Mutations in a minibinder against an Allobaculum RNA 2',3'-cyclic phosphodiesterase

A phenylalanine on a strand of the target, RNA 2',3'-cyclic phosphodiesterase from Allobaculum, offered an aromatic foothold in a site rich in arginines and histidines. All structures and outcomes described here were computed, and none was measured.

Target sequence: MLYATVYRLNFKPSGQTELVKLIDTLQKEGVSGHAIPQENLHVTIAFLGECDPDQIPVIEEILQDIPLPALRLKPSGYDRFLSALVLRFEKDPALMDYQAQVVKALKKADLPFDDRPYGPHVTLIRVPRSRQKGDLLKARAEFHDRFGSTLFRLEPMEIESCSLFSSTHSEQSHSMHYASLFTIDPDEKSQNN

Starting binder, 63 residues: MSEETRRRLRRIARLFAEGKISEEEAIYLADDIFYEYFPELFDALGDSAAITIYFLREILKEE

Predicted structure:
Amino acid sequence: MLYATVYRLNFKPSGQTELVKLIDTLQKEGVSGHAIPQENLHVTIAFLGECDPDQIPVIEEILQDIPLPALRLKPSGYDRFLSALVLRFEKDPALMDYQAQVVKALKKADLPFDDRPYGPHVTLIRVPRSRQKGDLLKARAEFHDRFGSTLFRLEPMEIESCSLFSSTHSEQSHSMHYASLFTIDPDEKSQNN
Amino acid sequence: MSEETRRRLRRIARLFAEGKISEEEAIYLADDIFYEYFPELFDALGDSAAITIYFLREILKEE
Repeated sequence: MLYATVYRLNFKPSGQTELVKLIDTLQKEGVSGHAIPQENLHVTIAFLGECDPDQIPVIEEILQDIPLPALRLKPSGYDRFLSALVLRFEKDPALMDYQAQVVKALKKADLPFDDRPYGPHVTLIRVPRSRQKGDLLKARAEFHDRFGSTLFRLEPMEIESCSLFSSTHSEQSHSMHYASLFTIDPDEKSQNN
Repeated sequence: MSEETRRRLRRIARLFAEGKISEEEAIYLADDIFYEYFPELFDALGDSAAITIYFLREILKEE
């Protein structure tokens, strides 16, 4: 039973470290909420949702045939979306083309995925709206006033790989566990650019 | 999850399925509730809109 399956970009360690430092800075400056753990910082390519375990080898074969380009993602803005504070990235043509190829292949194979418009981002901090104080719109404006300038000092973040992650149930711990099922590395030609 | 909360989520899911509320409205109504019950899932998957819609569709299947 694999019911929370996502194909996601993994940051190189330097990008992970930079994001952790950014989260720490935001929280020290008063942004409340639950910081996303370092191992869960990622950029979604496609959310597949529920997958039969039999489908995983088929998905792997499909995705291995789509060359993953060497990607450097440039931060473009913060966004306030429901419970999530996210960092958006510029819609780099190589990224957008890769994502389009992935969803096209998933659609051709009649595999499930969320087909809403794609906007690359990473979630940094979550707090339920019920625990947020004051006017949500006002709070968002204050956030942009305080932290907009830090955005332009962020370096582009390099992508290490793309992995299919899903939920698994651990009988030993009686908990949901999220693990990589397989990883696609950048195409060797792209890595030598 | 309490039975009261499950009934609230099913009500939201039915309104969405019947076209009486938009996708954006359904996400807004349900997102925090699902996050409170599945915080590690939301951390791991990132996109709360997609996760929330997925769960709204699944909760109706339990009827």

The binder's second helix lay against target Leu82 and Arg129, the following loop reached target His42, and the third helix covered that phenylalanine, target Phe47. Each mutant was compared with the parent, meaning the best design up to that point.

The L45K mutant was predicted to bind far less strongly than the parent. Binder loop residue Leu45 had packed against target Ala4 and Val6, with a backbone hydrogen bond to His42. The lysine mutant could not be placed reliably on the target, perhaps because burying a charge on this hydrophobic patch was costly.

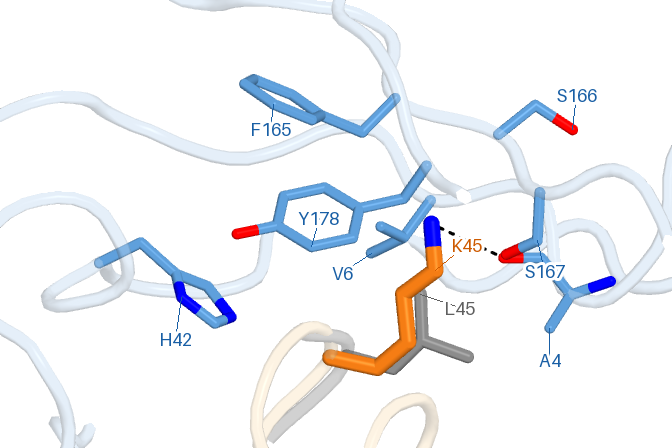
L45K near target Ala4, Val6 and His42, with the old side chain gray, the new one orange and target residues blue. These views use one predicted model apiece and draw its polar contacts as dashes; the text follows the consensus of the predictions, so the two can differ.

Judged against the parent, Y54H improved predicted binding, and it was carried forward. Like the tyrosine, this third-helix histidine hydrogen-bonded to the backbone of target Tyr3 and packed against Phe47, Gly49 and Glu50. Elsewhere, binder Ala44 gained a backbone hydrogen bond to target Arg8, and binder Phe38 reached target Leu2. The smaller ring may have let the binder settle better.

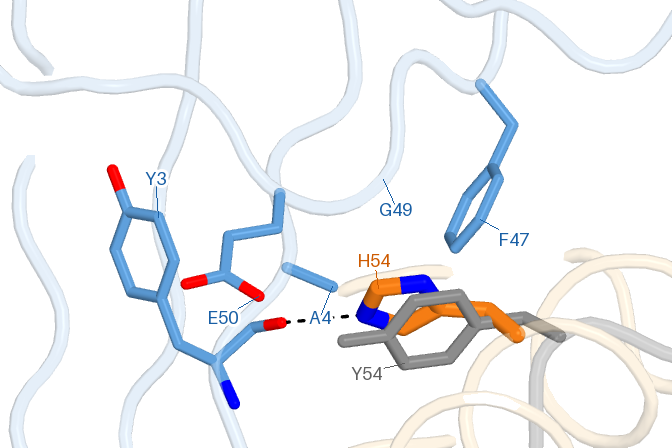
Y54H beside target Tyr3, Phe47, Gly49 and Glu50.

E36D with F42W: predicted binding deteriorated. In the second helix, binder Glu36 had only grazed target Pro128, and aspartate found no lasting partner. The loop tryptophan lay against target Arg126, as phenylalanine had. Binder Phe38, Ala44 and Leu45 lost packing on target Leu2, Phe165 and Phe47, respectively, suggesting a shifted loop, though neither mutation could be singled out.

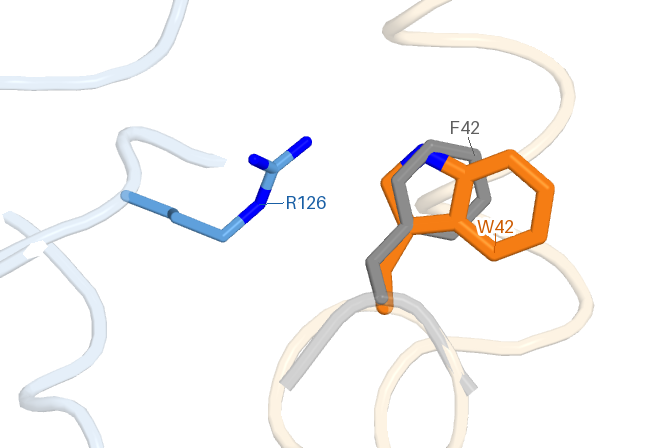
F42W beside target Arg126.

The D47G mutant appeared in the prediction to bind less strongly than the parent. Binder loop residue Asp47 had sat near the like-charged target Asp114, whereas glycine merely brushed Arg126. Any relief of repulsion may have been outweighed by losses elsewhere: binder Asp31 gave up a salt bridge to target Arg129, and binder Ala44 left target Phe165.

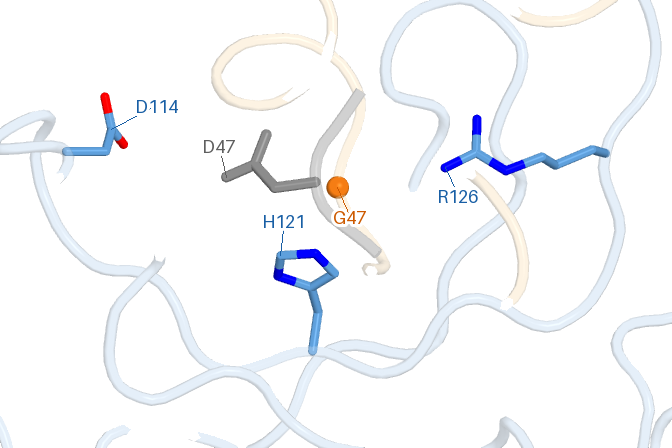
D47G near target Asp114, His121 and Arg126.

Relative to the parent, I51V conferred better predicted binding and was kept. Both side chains packed from the third helix onto target Phe47, so valine preserved the hydrophobic contact with less bulk. Binder Asp31 gained a hydrogen bond to target Ser83, while binder Gly46 lost one to target Arg126. These exchanges did not clearly explain the gain.

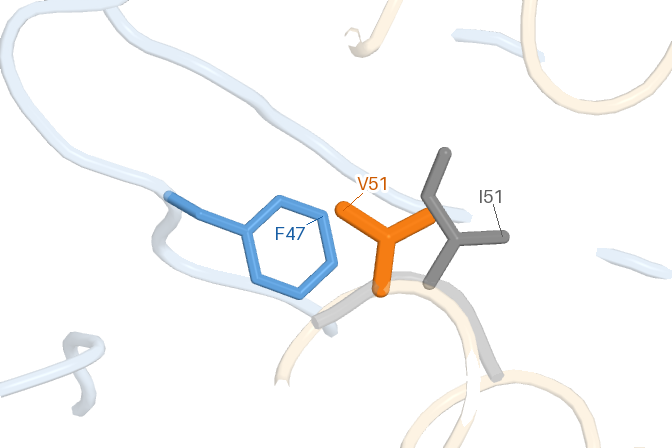
I51V against target Phe47.

E58Q: predicted binding improved, and this mutant became the parent. Binder Glu58, in the third helix, had been close to target Glu50. The neutral glutamine packed against target Leu2 and Tyr3 and hydrogen-bonded to the Tyr3 backbone, and binder Phe55 also reached Tyr3. Removing the repulsion probably let this end of the helix lie against the strand.

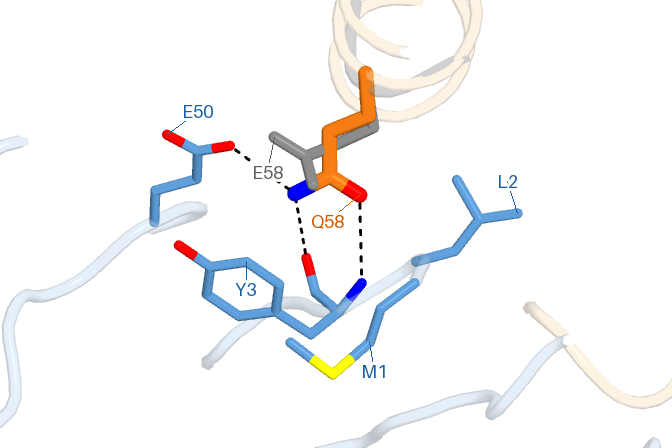
E58Q among target Met1, Leu2, Tyr3 and Glu50.

The D31M mutant was expected to bind about as strongly as the parent and was not kept. From the second helix, binder Asp31 had packed on target Leu82, hydrogen-bonded to Ser83 and formed a salt bridge with Arg129. Methionine simply lay against Leu82 and Ser83, so nonpolar packing may have compensated for the polar bonds.

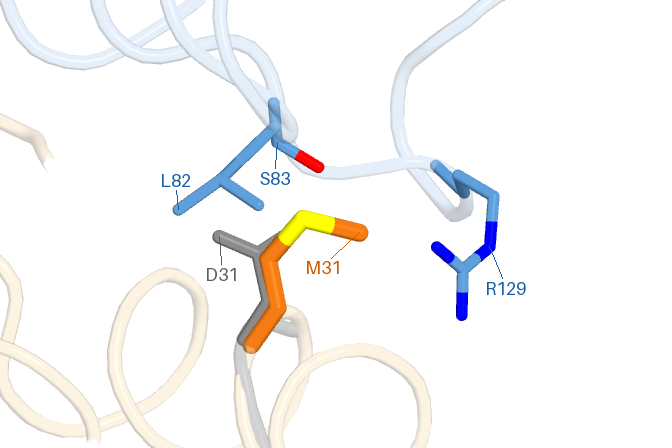
D31M beside target Leu82, Ser83 and Arg129.

Compared with the parent, E36F with D47F diminished predicted binding. Binder Glu36 had by then formed a salt bridge with target Arg131, while binder Asp47 hydrogen-bonded to target His121 and Thr123 and paired with Arg126. The phenylalanine at 36 made no stable contact, and the one at 47 only packed on target Ala84 and Arg126. The lost polar bonds plausibly contributed, but the two mutations could not be separated.

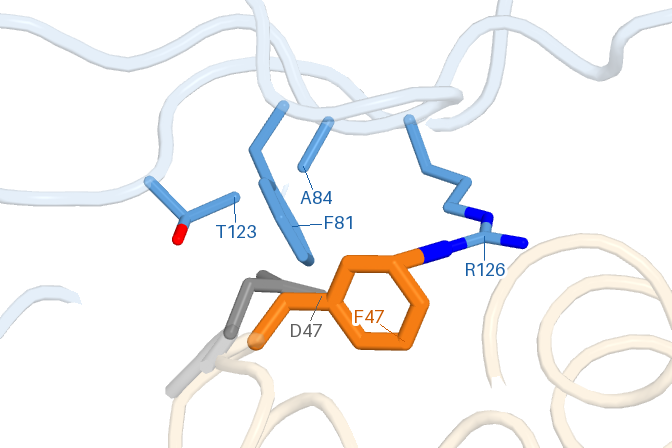
D47F among target Phe81, Ala84, Thr123 and Arg126.

E36F with G46Y: predicted binding deteriorated sharply. Binder Phe36 touched target Pro128 but could not replace the salt bridge to Arg131. Binder Gly46 had made a backbone hydrogen bond to target His42; tyrosine lost it and packed against target Thr44, Phe47 and His121. A large ring may have distorted the loop, although G46Y was never tried alone.

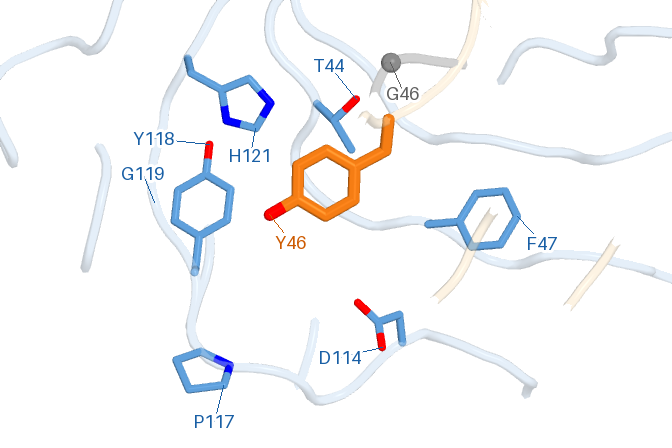
G46Y near target Thr44, Phe47 and His121.

The mutant combining I27A and D47G was predicted to bind more strongly than the parent, and both mutations were carried forward. In the second helix, isoleucine and alanine at 27 each scarcely reached target Leu82. Binder Gly47 replaced the aspartate's polar network with a backbone hydrogen bond to target Thr123. Binder Asp31 took over the salt bridge to target Arg126, and binder Tyr35 bonded to the backbone of target His34. Since D47G alone had hurt an earlier parent, the gain could have reflected I27A, the intervening mutations or their combination.

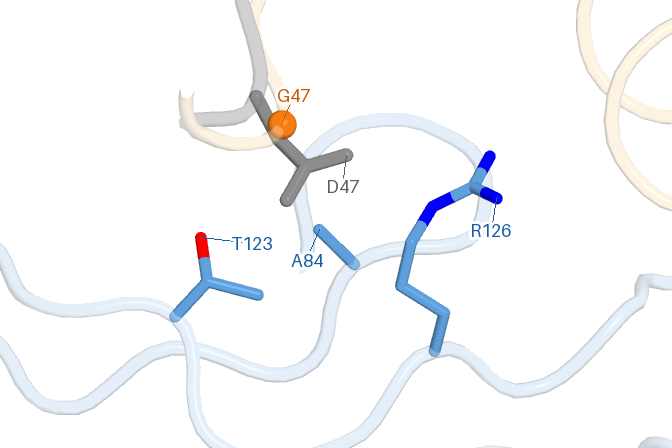
D47G near target Ala84, Thr123 and Arg126.

Against the new parent, A44G conferred no appreciable change in predicted binding and was set aside. Binder loop residue Ala44 had packed on target Phe165 and Tyr178, with backbone hydrogen bonds to Arg8 and His42. Glycine retained only the Arg8 bond, suggesting that the methyl group was dispensable.

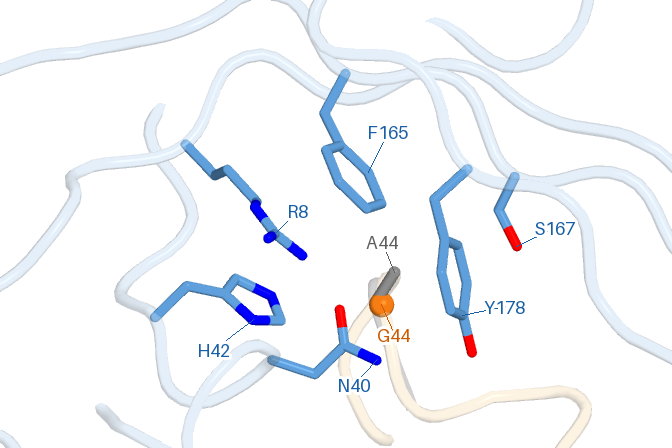
A44G among target Arg8, His42, Phe165 and Tyr178.

D43N: predicted binding fell far below that of the parent. Binder loop residue Asp43 had hydrogen-bonded to target His34 and packed against His34, Pro37 and Asn40. Asparagine kept the last two contacts but lost His34, and binder Asp32, Tyr35 and Tyr37 also lost hydrogen bonds to the target. Since the two side chains are almost the same size, the carboxylate itself probably anchored this region.

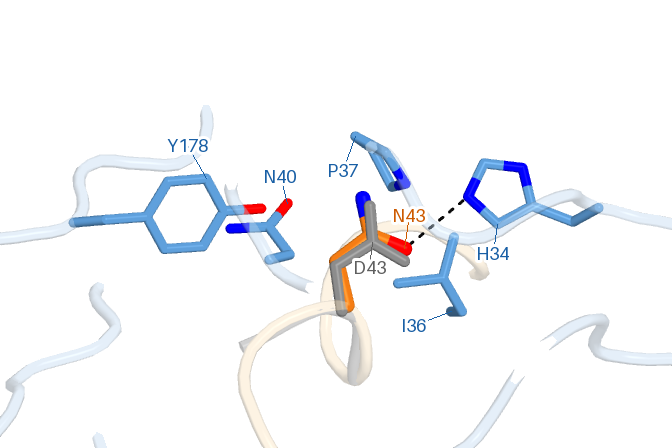
D43N beside target His34, Pro37 and Asn40.

The mutant with A50L and V51L was expected to bind much less strongly than the parent. The two third-helix leucines kept the earlier partners, target Asp114 and Phe47, respectively. Farther away, binder Tyr37 lost target His169, and binder Met1 lost target Glu171. Added bulk may have tilted the binder, though neither leucine was tested alone.

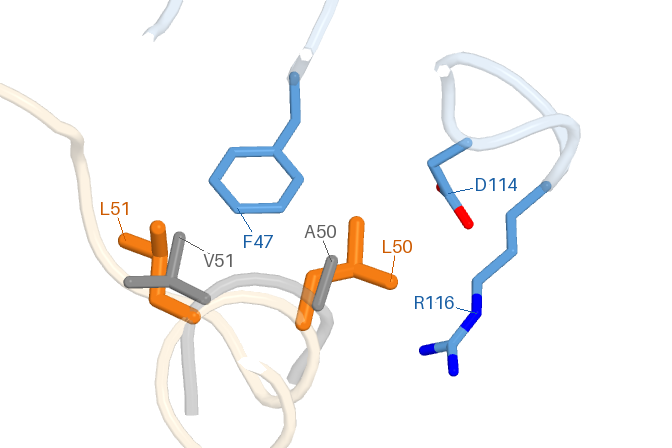
A50L and V51L near target Phe47, Asp114 and Arg116.

Judged against the parent, A50G left predicted binding essentially unchanged and was not adopted. Binder Ala50 had rested on target Asp114, whereas glycine only skimmed Phe47, Asp114 and Arg116. Binder Leu45 gained packing on target Phe47, possibly offsetting the missing methyl group.

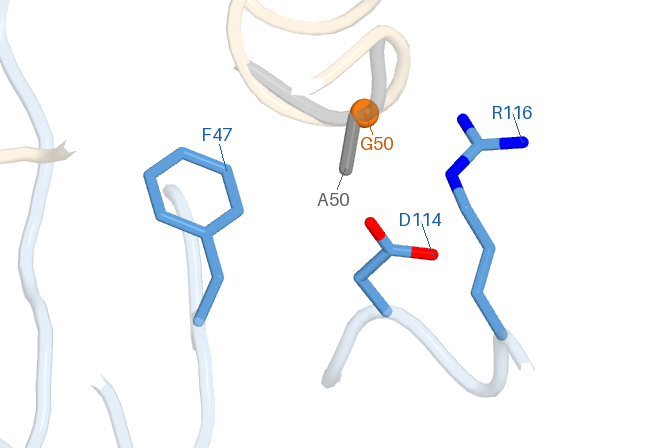
A50G near target Phe47, Asp114 and Arg116.

L45V: predicted binding held steady, and the parent was retained. Binder Leu45 had touched target Ala4, Val6 and Ser167, while valine reached only Val6, and binder Gly47 lost its bond to target Thr123. Taken with the earlier lysine, this suggested that hydrophobic character mattered more here than length.

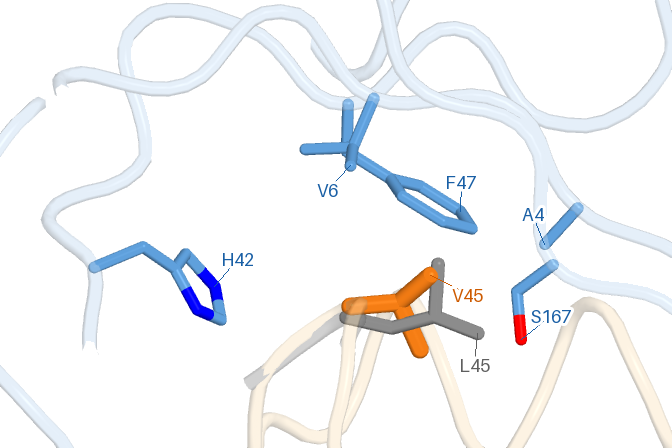
L45V near target Ala4, Val6 and Ser167.

The D32P mutant was modelled as binding about as strongly as the parent and was not kept. Binder Asp32 had packed on target Pro128 and Arg129, forming a salt bridge and a hydrogen bond with the arginine. Proline kept only the packing on Arg129. The contacts did not explain this tolerance, especially as proline usually strains a helix.

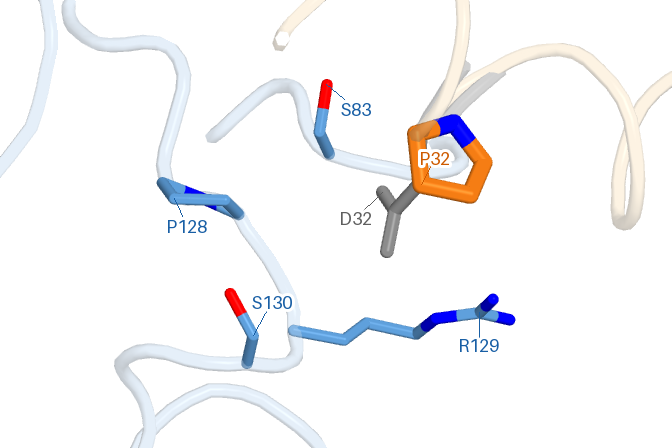
D32P beside target Pro128 and Arg129.

Relative to the parent, Y37W with H54N made little difference to predicted binding, so neither was kept. In the second helix, binder Trp37 lost the tyrosine's hydrogen bond to target His169, still packed on His169 and His174, and reached Leu2. Binder Asn54 packed less widely than histidine, but kept target Phe47 and the Tyr3 backbone bond and added a hydrogen bond to Glu50. Gains and losses may have cancelled.

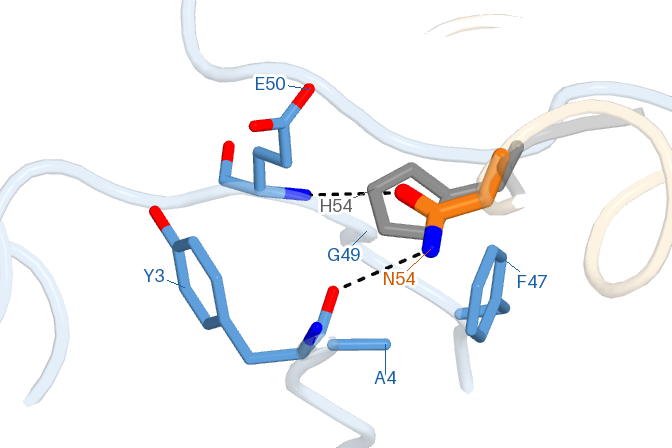
H54N among target Tyr3, Phe47 and Glu50.

The best design overall carried I27A, D47G, I51V, H54 from Y54H, and E58Q. It was predicted to bind far better than the starting binder, with a confidently modelled interface.

Final sequence: MSEETRRRLRRIARLFAEGKISEEEAAYLADDIFYEYFPELFDALGGSAAVTIHFLRQILKEE

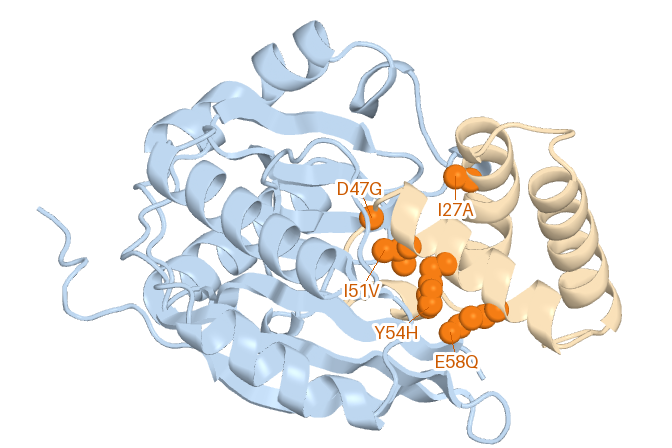
The final complex, with the target pale blue, the binder pale orange and side chains differing from the start shown as orange spheres.

For this target, the predictions favored a binder loop with aspartate at 43 facing target His34, and leucine or valine at 45 against target Val6. Along the third helix, they favored valine at 51 on target Phe47, histidine at 54 bonding to the target Tyr3 backbone, and neutral glutamine at 58 near target Glu50. Small residues sufficed at binder positions 44 and 50, while glycine at 47 succeeded only alongside Ala27 in a later parent. Binder Asp31 and Asp32 paired with target arginines, but each could be replaced without evident cost.

The predictions argued against lysine at binder position 45, asparagine at 43 and a negative charge at 58. They also disfavored added bulk at 42, 46, 47, 50 and 51 and replacement of Glu36, although that evidence came entirely from double mutants.